Q: Which surface of the antibiotic biosynthesis monooxygenase from Leucobacter luti does this minibinder cover?

Target: MQRARIRFVERISKEMSGAGIPELREQIEAQCPPGFMAVSAPYRKSPGENEDAMQVTATYERRDSMREIEGETREELDAQVPEGWQVLGIWRD

Starting binder: SYERFLKFLKSELFMEFLKNLEKSEDPEVREAAKSFRKKIRPEYKKLRSGEISEEEFDKFLESDGLDLVYIMRLEKVFEENYELFQ

Co-folded model of the target and the binder:
Amino acid sequence: MQRARIRFVERISKEMSGAGIPELREQIEAQCPPGFMAVSAPYRKSPGENEDAMQVTATYERRDSMREIEGETREELDAQVPEGWQVLGIWRD
Amino acid sequence: SYERFLKFLKSELFMEFLKNLEKSEDPEVREAAKSFRKKIRPEYKKLRSGEISEEEFDKFLESDGLDLVYIMRLEKVFEENYELFQ
Repeated sequence: MQRARIRFVERISKEMSGAGIPELREQIEAQCPPGFMAVSAPYRKSPGENEDAMQVTATYERRDSMREIEGETREELDAQVPEGWQVLGIWRD
Repeated sequence: SYERFLKFLKSELFMEFLKNLEKSEDPEVREAAKSFRKKIRPEYKKLRSGEISEEEFDKFLESDGLDLVYIMRLEKVFEENYELFQ
């Protein structure tokens, strides 16, 4: 008997701008949708005359959809993974 | 509180802090610590040796490509354990 932990892959990205890191930190947290977690937010300075403007593209991934499934073979496990879901780990009992 | 995290980040204790977090049970904290240490280690060493000033290091920290989610995760761990770093 094998078990797998699977998670639905859902990503959204939001662009944000602000005067600096503290303001952008607040925006990243405030804009996080329910059930999601921020996973990436590399920042860039705006080119041009406004040297104080900073931009970030924040990426959020869903984290409230994890399931555990069971199968006797790896093929049975793979057949149970719906479209759009990813396997996080597999164990044998 | 970001301000005191920046002061800690420039201290002699910061690199060991990152190395310890690379062993964290939280995979998001492990990834943040690993990635951030790789990114900053060359300039951090220059700061500790006196080759660059704190002002030059601050400019490096604002360079393109640093990930704010990683910084935010590390700051959260620092703030949760602030008493240990006094």

A: It covers the target helix bearing Ile21, Arg25 and Ile28, and the neighboring strand and loop from Met37 to Tyr43. All structures and binding effects here are computed, not measured.

Q: The first step changes binder glutamate 31 to lysine and leucine 66 to phenylalanine. What happens?

A: The modelled interface improves, making this the working design. Position 31 makes no lasting contact. In the binder's loop, Phe66 keeps leucine's backbone hydrogen bond and packing with target Tyr43, while Asp64 gains contact with target Arg44. Aromatic rings may pair well here, but neither mutation is tested alone.

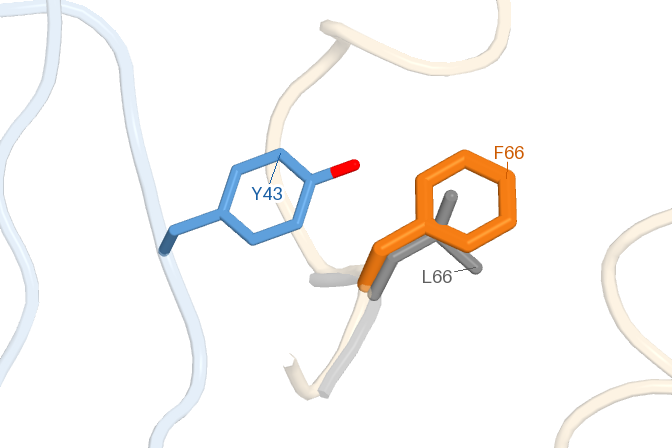
Leucine 66 to phenylalanine beside target Tyr43, with old side chains gray, new ones orange and the target blue. Only one of the repeated predictions is pictured each time, with dashes for its possible hydrogen bonds; the text counts only contacts that most of the models share.

Q: And leucine 13 to lysine with leucine 68 to alanine?

A: The score is essentially unchanged, so the working design stays. Position 13 lies outside the interface. At the start of the binder's fifth helix, Ala68 gives up leucine's packing against target Leu24, Arg25 and Ile28 but retains the backbone bond to Ala41. Binder Ala68 and Ile71 now touch target Tyr43, perhaps compensating.

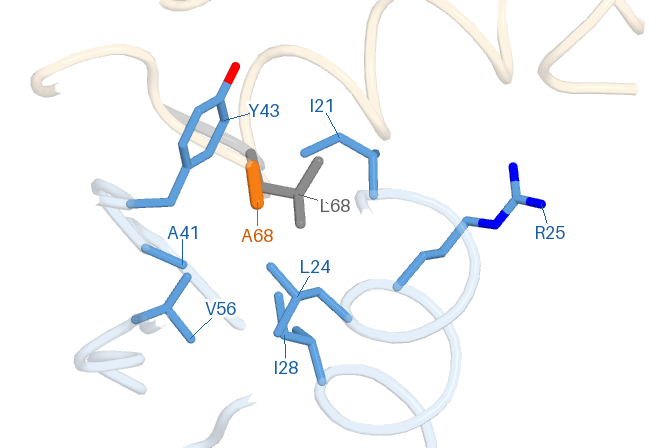
Leucine 68 to alanine near target Leu24, Ile28 and Ala41.

Q: Leucine 61 to valine, leucine 68 to phenylalanine, methionine 72 to phenylalanine and glutamate 75 to lysine?

A: Binding is predicted to be far weaker, with no reliable placement. Leu68 and Met72 rest against the target helix, where rigid rings may not fit. Lysine also puts a positive charge where Glu75 forms a salt bridge with target Arg25.

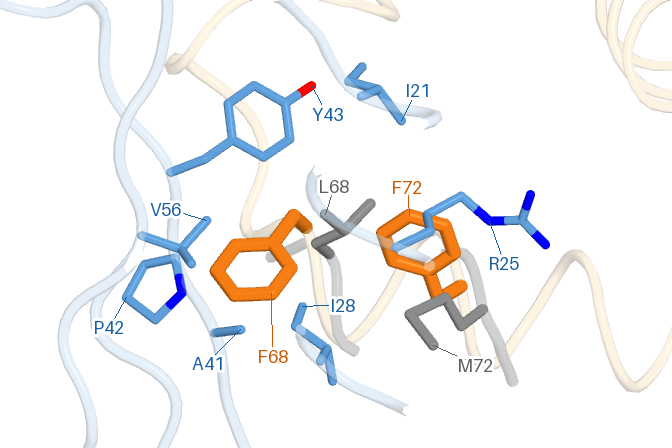
Phenylalanines 68 and 72, overlaid on the earlier pose, near target Arg25 and Ile28.

Q: What about tyrosine 2 to phenylalanine, aspartate 64 to tyrosine, arginine 73 to lysine and glutamate 75 to glutamine?

A: The calculation strongly disfavors them and leaves the pose uncertain. Neutral glutamine cannot preserve the salt bridge, and lysine may not reproduce Arg73's hydrogen bond to the target's Ala38 backbone.

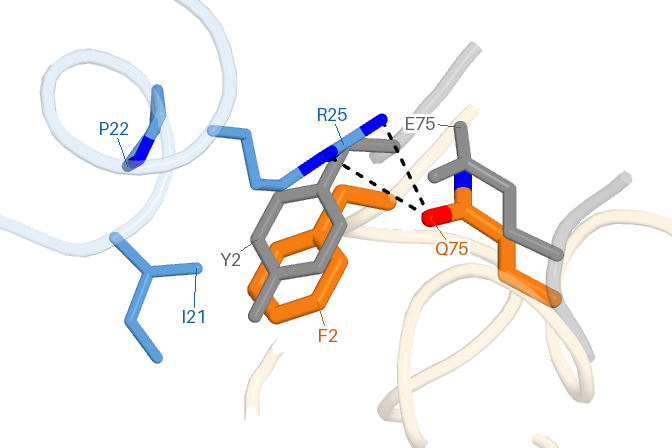
Tyrosine 2 to phenylalanine and glutamate 75 to glutamine near target Ile21 and Arg25.

Q: Tyrosine 2 to phenylalanine, lysine 10 to arginine and leucine 68 to alanine?

A: This is inferior by the score. In the first helix, Phe2 adds target Pro22 to tyrosine's contacts with Ile21 and Arg25, while position 10 stays clear. Ala68 loses leucine's packing, this time without reaching target Tyr43, which may contribute.

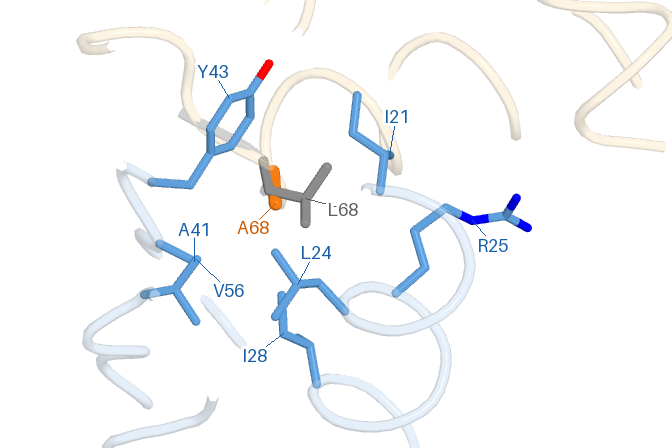
Leucine 68 to alanine near target Leu24, Arg25 and Ile28.

Q: How about glutamate 62 to tyrosine, aspartate 64 to asparagine, phenylalanine 66 to methionine and glutamate 75 to lysine?

A: The modelled interface deteriorates sharply, and no dependable pose emerges. The mutations remodel the loop lying along target Tyr43 to Lys45 and again reverse the charge facing Arg25; either could be responsible.

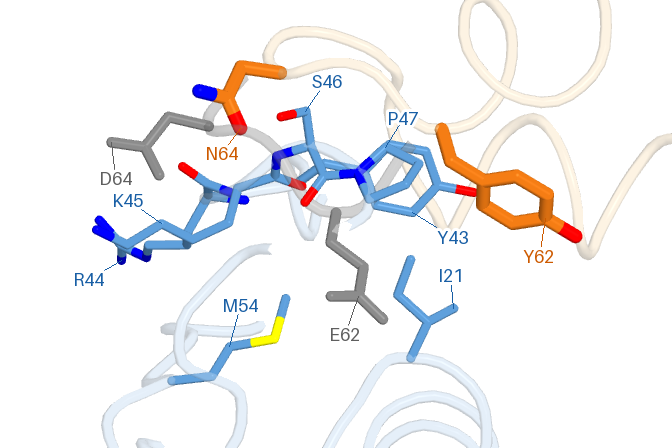
Glutamate 62 to tyrosine and aspartate 64 to asparagine near target Tyr43, Arg44 and Lys45.

Q: Tyrosine 2 to tryptophan, aspartate 64 to glutamate, leucine 68 to phenylalanine and glutamate 75 to aspartate?

A: A much weaker binder is expected, its position unresolved. Aspartate keeps the charge but may fall short of target Arg25, and the larger rings could crowd the target helix.

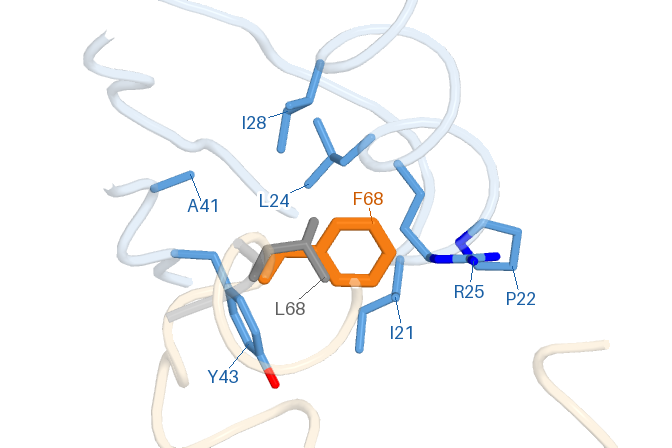
Leucine 68 to phenylalanine, overlaid on the earlier pose, near target Leu24 and Ile28.

Q: Tyrosine 2 to histidine, glutamate 28 to arginine and valine 69 to isoleucine?

A: The calculation disfavors this step. His2 keeps target Ile21 but loses Arg25. In the third helix, Arg28 brushes target Met37, whereas glutamate grazed the oppositely charged Arg63. Ile69 retains valine's contacts with target Ala38 to Ala41, but binder Arg73 loses its hydrogen bond, possibly displaced by the added bulk.

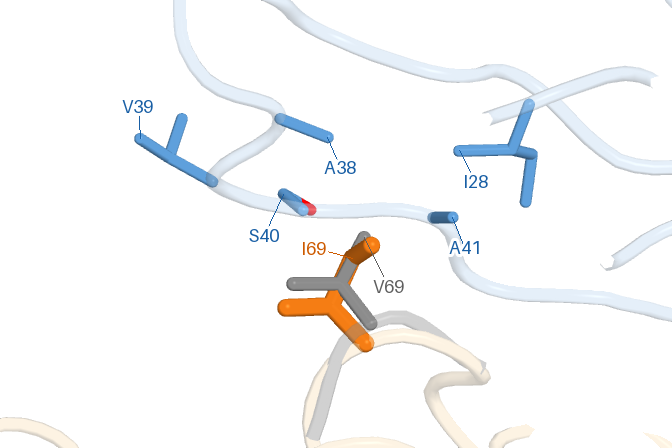
Valine 69 to isoleucine near target Ala38 to Ala41.

Q: Serine 63 to tryptophan, glycine 65 to phenylalanine, aspartate 67 to phenylalanine and glutamate 75 to tryptophan?

A: The result is far inferior by the score, without a credible pose. Gly65 bonds backbone to backbone with target Tyr43, and Asp67 hydrogen-bonds to Ser40 and Ala41. Large rings may distort this loop, and the salt bridge is sacrificed too.

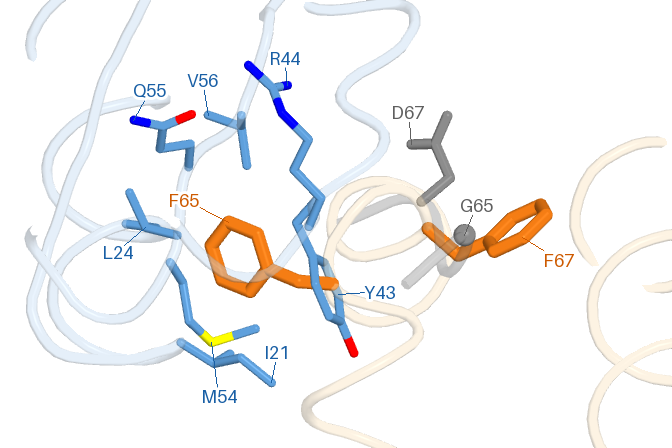
Phenylalanines 65 and 67, overlaid on the earlier pose, near target Tyr43 and Arg44.

Q: Aspartate 64 to asparagine with valine 69 to leucine?

A: This pair is predicted to bind much more weakly. Leu69 touches the same strand residues as valine, but Asn64 loses aspartate's contacts with target Arg44 and Lys45, and binder Gly65 loses its backbone bond. Either the missing charge or leucine's shape might shift the loop.

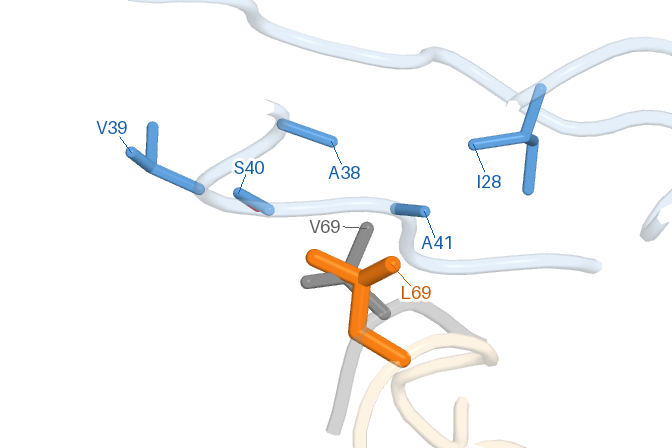
Valine 69 to leucine near target Ile28 and Ala38 to Ala41.

Q: Glutamate 28 to arginine, leucine 68 to phenylalanine and arginine 73 to lysine?

A: They are heavily disfavored by the calculation, which cannot settle on a pose. Glu75 is intact, so crowding at 68, a weakened bond from 73 or repulsion from target Arg63 are the suspects.

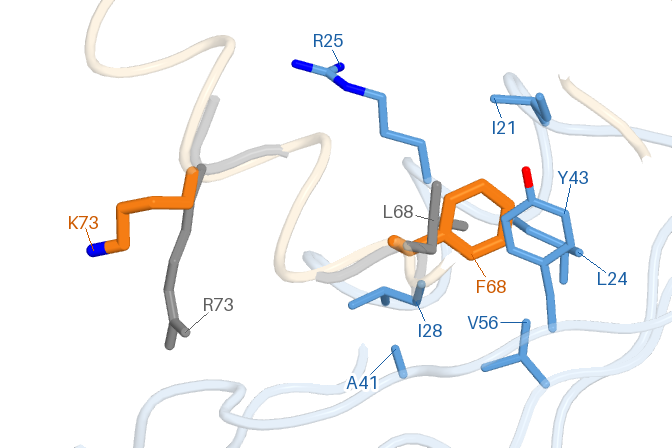
Leucine 68 to phenylalanine and arginine 73 to lysine, with target Leu24, Ile28 and Ala41.

Q: Tyrosine 2 to phenylalanine, leucine 61 to valine and leucine 68 to alanine?

A: Tighter binding is predicted, and this becomes the working design. Phe2 trades target Arg25 for Pro22. Ala68 again sheds leucine's packing, but binder Ile71 now reaches target Ile21 and Tyr43. Val61, in the fourth helix, keeps the backbone bond to target Tyr43. The fifth step had Arg10 instead of Val61, so the other two mutations apparently depend on context.

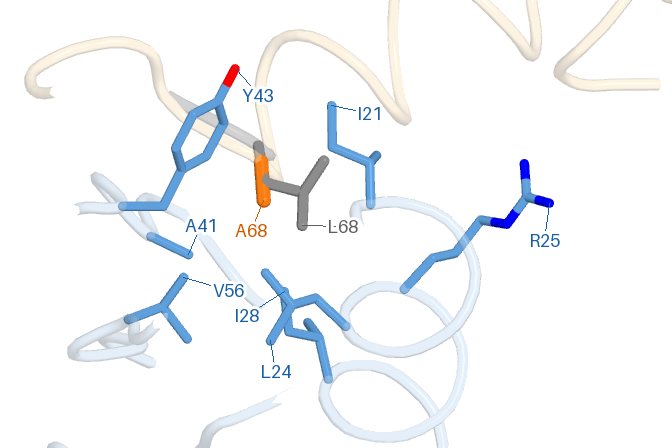
Leucine 68 to alanine near target Ile21, Ala41 and Tyr43.

Q: Glutamate 28 to glutamine, tyrosine 70 to leucine and glutamate 75 to methionine?

A: The score is far inferior, and the placement is unreliable. Tyr70 only skims target Val39, but the glutamates now form salt bridges with target Arg63 and Arg25, which neutral side chains cannot replace.

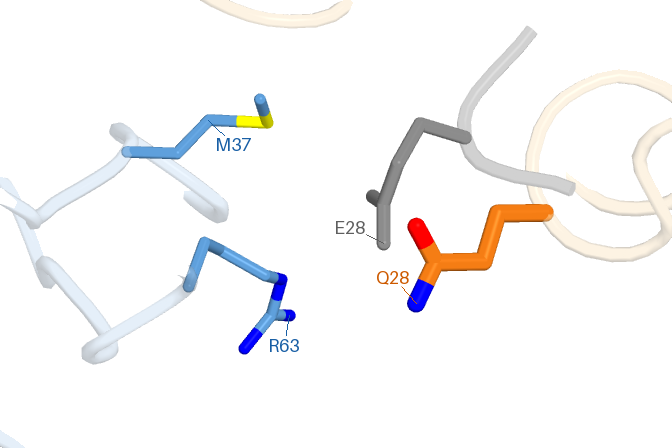
Glutamate 28 to glutamine near target Met37 and Arg63.

Q: Alanine 68 to histidine with methionine 72 to isoleucine?

A: The modelled interface deteriorates badly, leaving no trustworthy pose. Histidine brings a polar ring into largely nonpolar surroundings, and branched isoleucine may not follow target Arg25 and Ile28 as flexible methionine does.

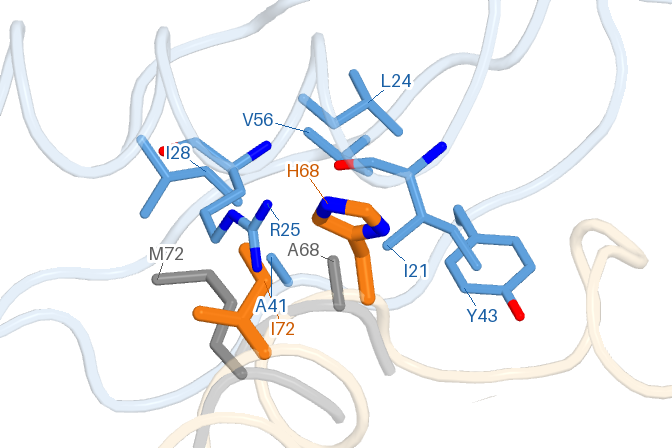
Histidine 68 and isoleucine 72, overlaid on the earlier pose, near target Arg25 and Ile28.

Q: Glutamate 62 to glutamine, aspartate 64 to tryptophan and aspartate 67 to isoleucine?

A: This is expected to be a far weaker binder, with no convincing placement. The loop loses its acidic groups near target Arg44 and Lys45, and isoleucine's side chain cannot hydrogen-bond to the Ala41 backbone.

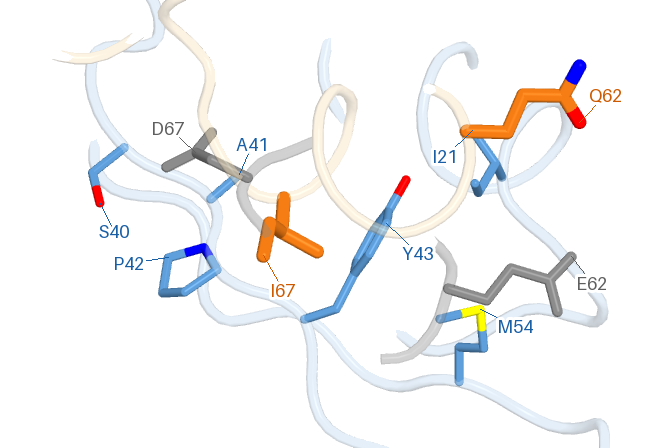
Glutamate 62 to glutamine and aspartate 67 to isoleucine near target Ala41 and Tyr43.

Q: Lysine 10 to arginine, phenylalanine 14 to leucine, glutamate 51 to lysine and phenylalanine 60 to isoleucine?

A: The calculation favors this step, giving a new working design. None of these positions steadily touches the target, before or after. Binder Glu62 now packs against target Ile21 and Tyr43 and hydrogen-bonds to Ile21's backbone, while Val61 and Asp64 lose their contacts. Altered internal packing may reposition the loop.

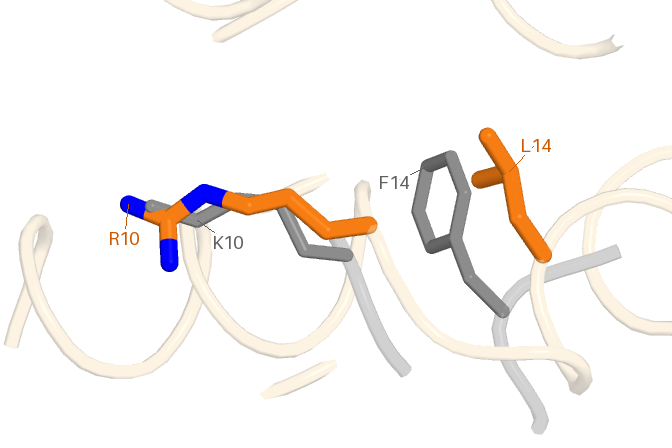
Lysine 10 to arginine and phenylalanine 14 to leucine, with no target residue nearby.

Q: Phenylalanine 2 to tyrosine, methionine 72 to tryptophan and arginine 73 to isoleucine?

A: Predicted binding weakens greatly, and the pose is doubtful. Tryptophan may be too bulky where methionine meets target Ile21, Arg25 and Ile28, and isoleucine cannot supply arginine's bond to Ala38.

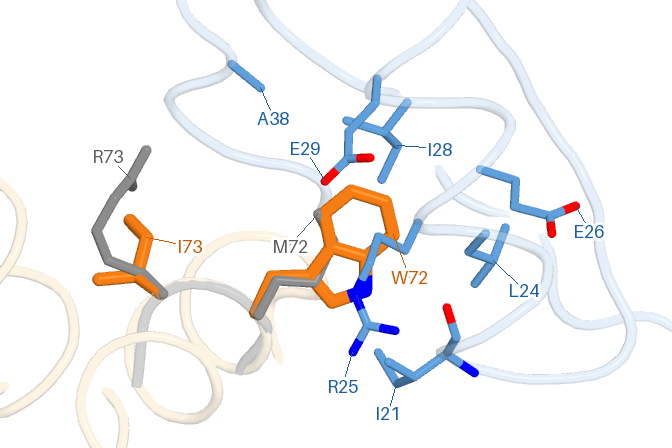
Tryptophan 72 and isoleucine 73, overlaid on the earlier pose, near target Arg25, Ile28 and Ala38.

Q: Which design comes out best?

A: The one combining the first, twelfth and sixteenth steps is far superior to the start by the score, with a confidently predicted interface.

Final binder: SFERFLKFLRSELLMEFLKNLEKSEDPEVRKAAKSFRKKIRPEYKKLRSGKISEEEFDKIVESDGFDAVYIMRLEKVFEENYELFQ

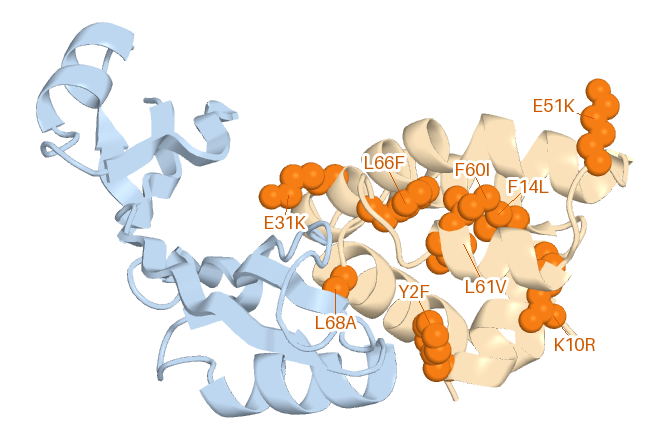
The final complex, with the target pale blue, the binder pale orange and mutated side chains as orange spheres.

Q: What does this target want from a binder?

A: The predictions favor a loop whose backbone pairs with target Ala41 and Tyr43, with aromatic Phe66 and hydrogen-bonding Asp67 and Glu62 alongside. They favor small Ala68 and compact Val69 by the target strand, and nonpolar Phe2, Ile71 and flexible Met72 against the target helix. At the edges, binder Glu75 and Glu28 pair with target Arg25 and Arg63, while binder Arg73 bonds to the target's Ala38 backbone.

The calculation disfavors variants with rings at 68 or 72, larger residues at 69, or replacements for Asp67, Arg73 or Glu75. Since mutations always come in groups, these preferences remain inferences.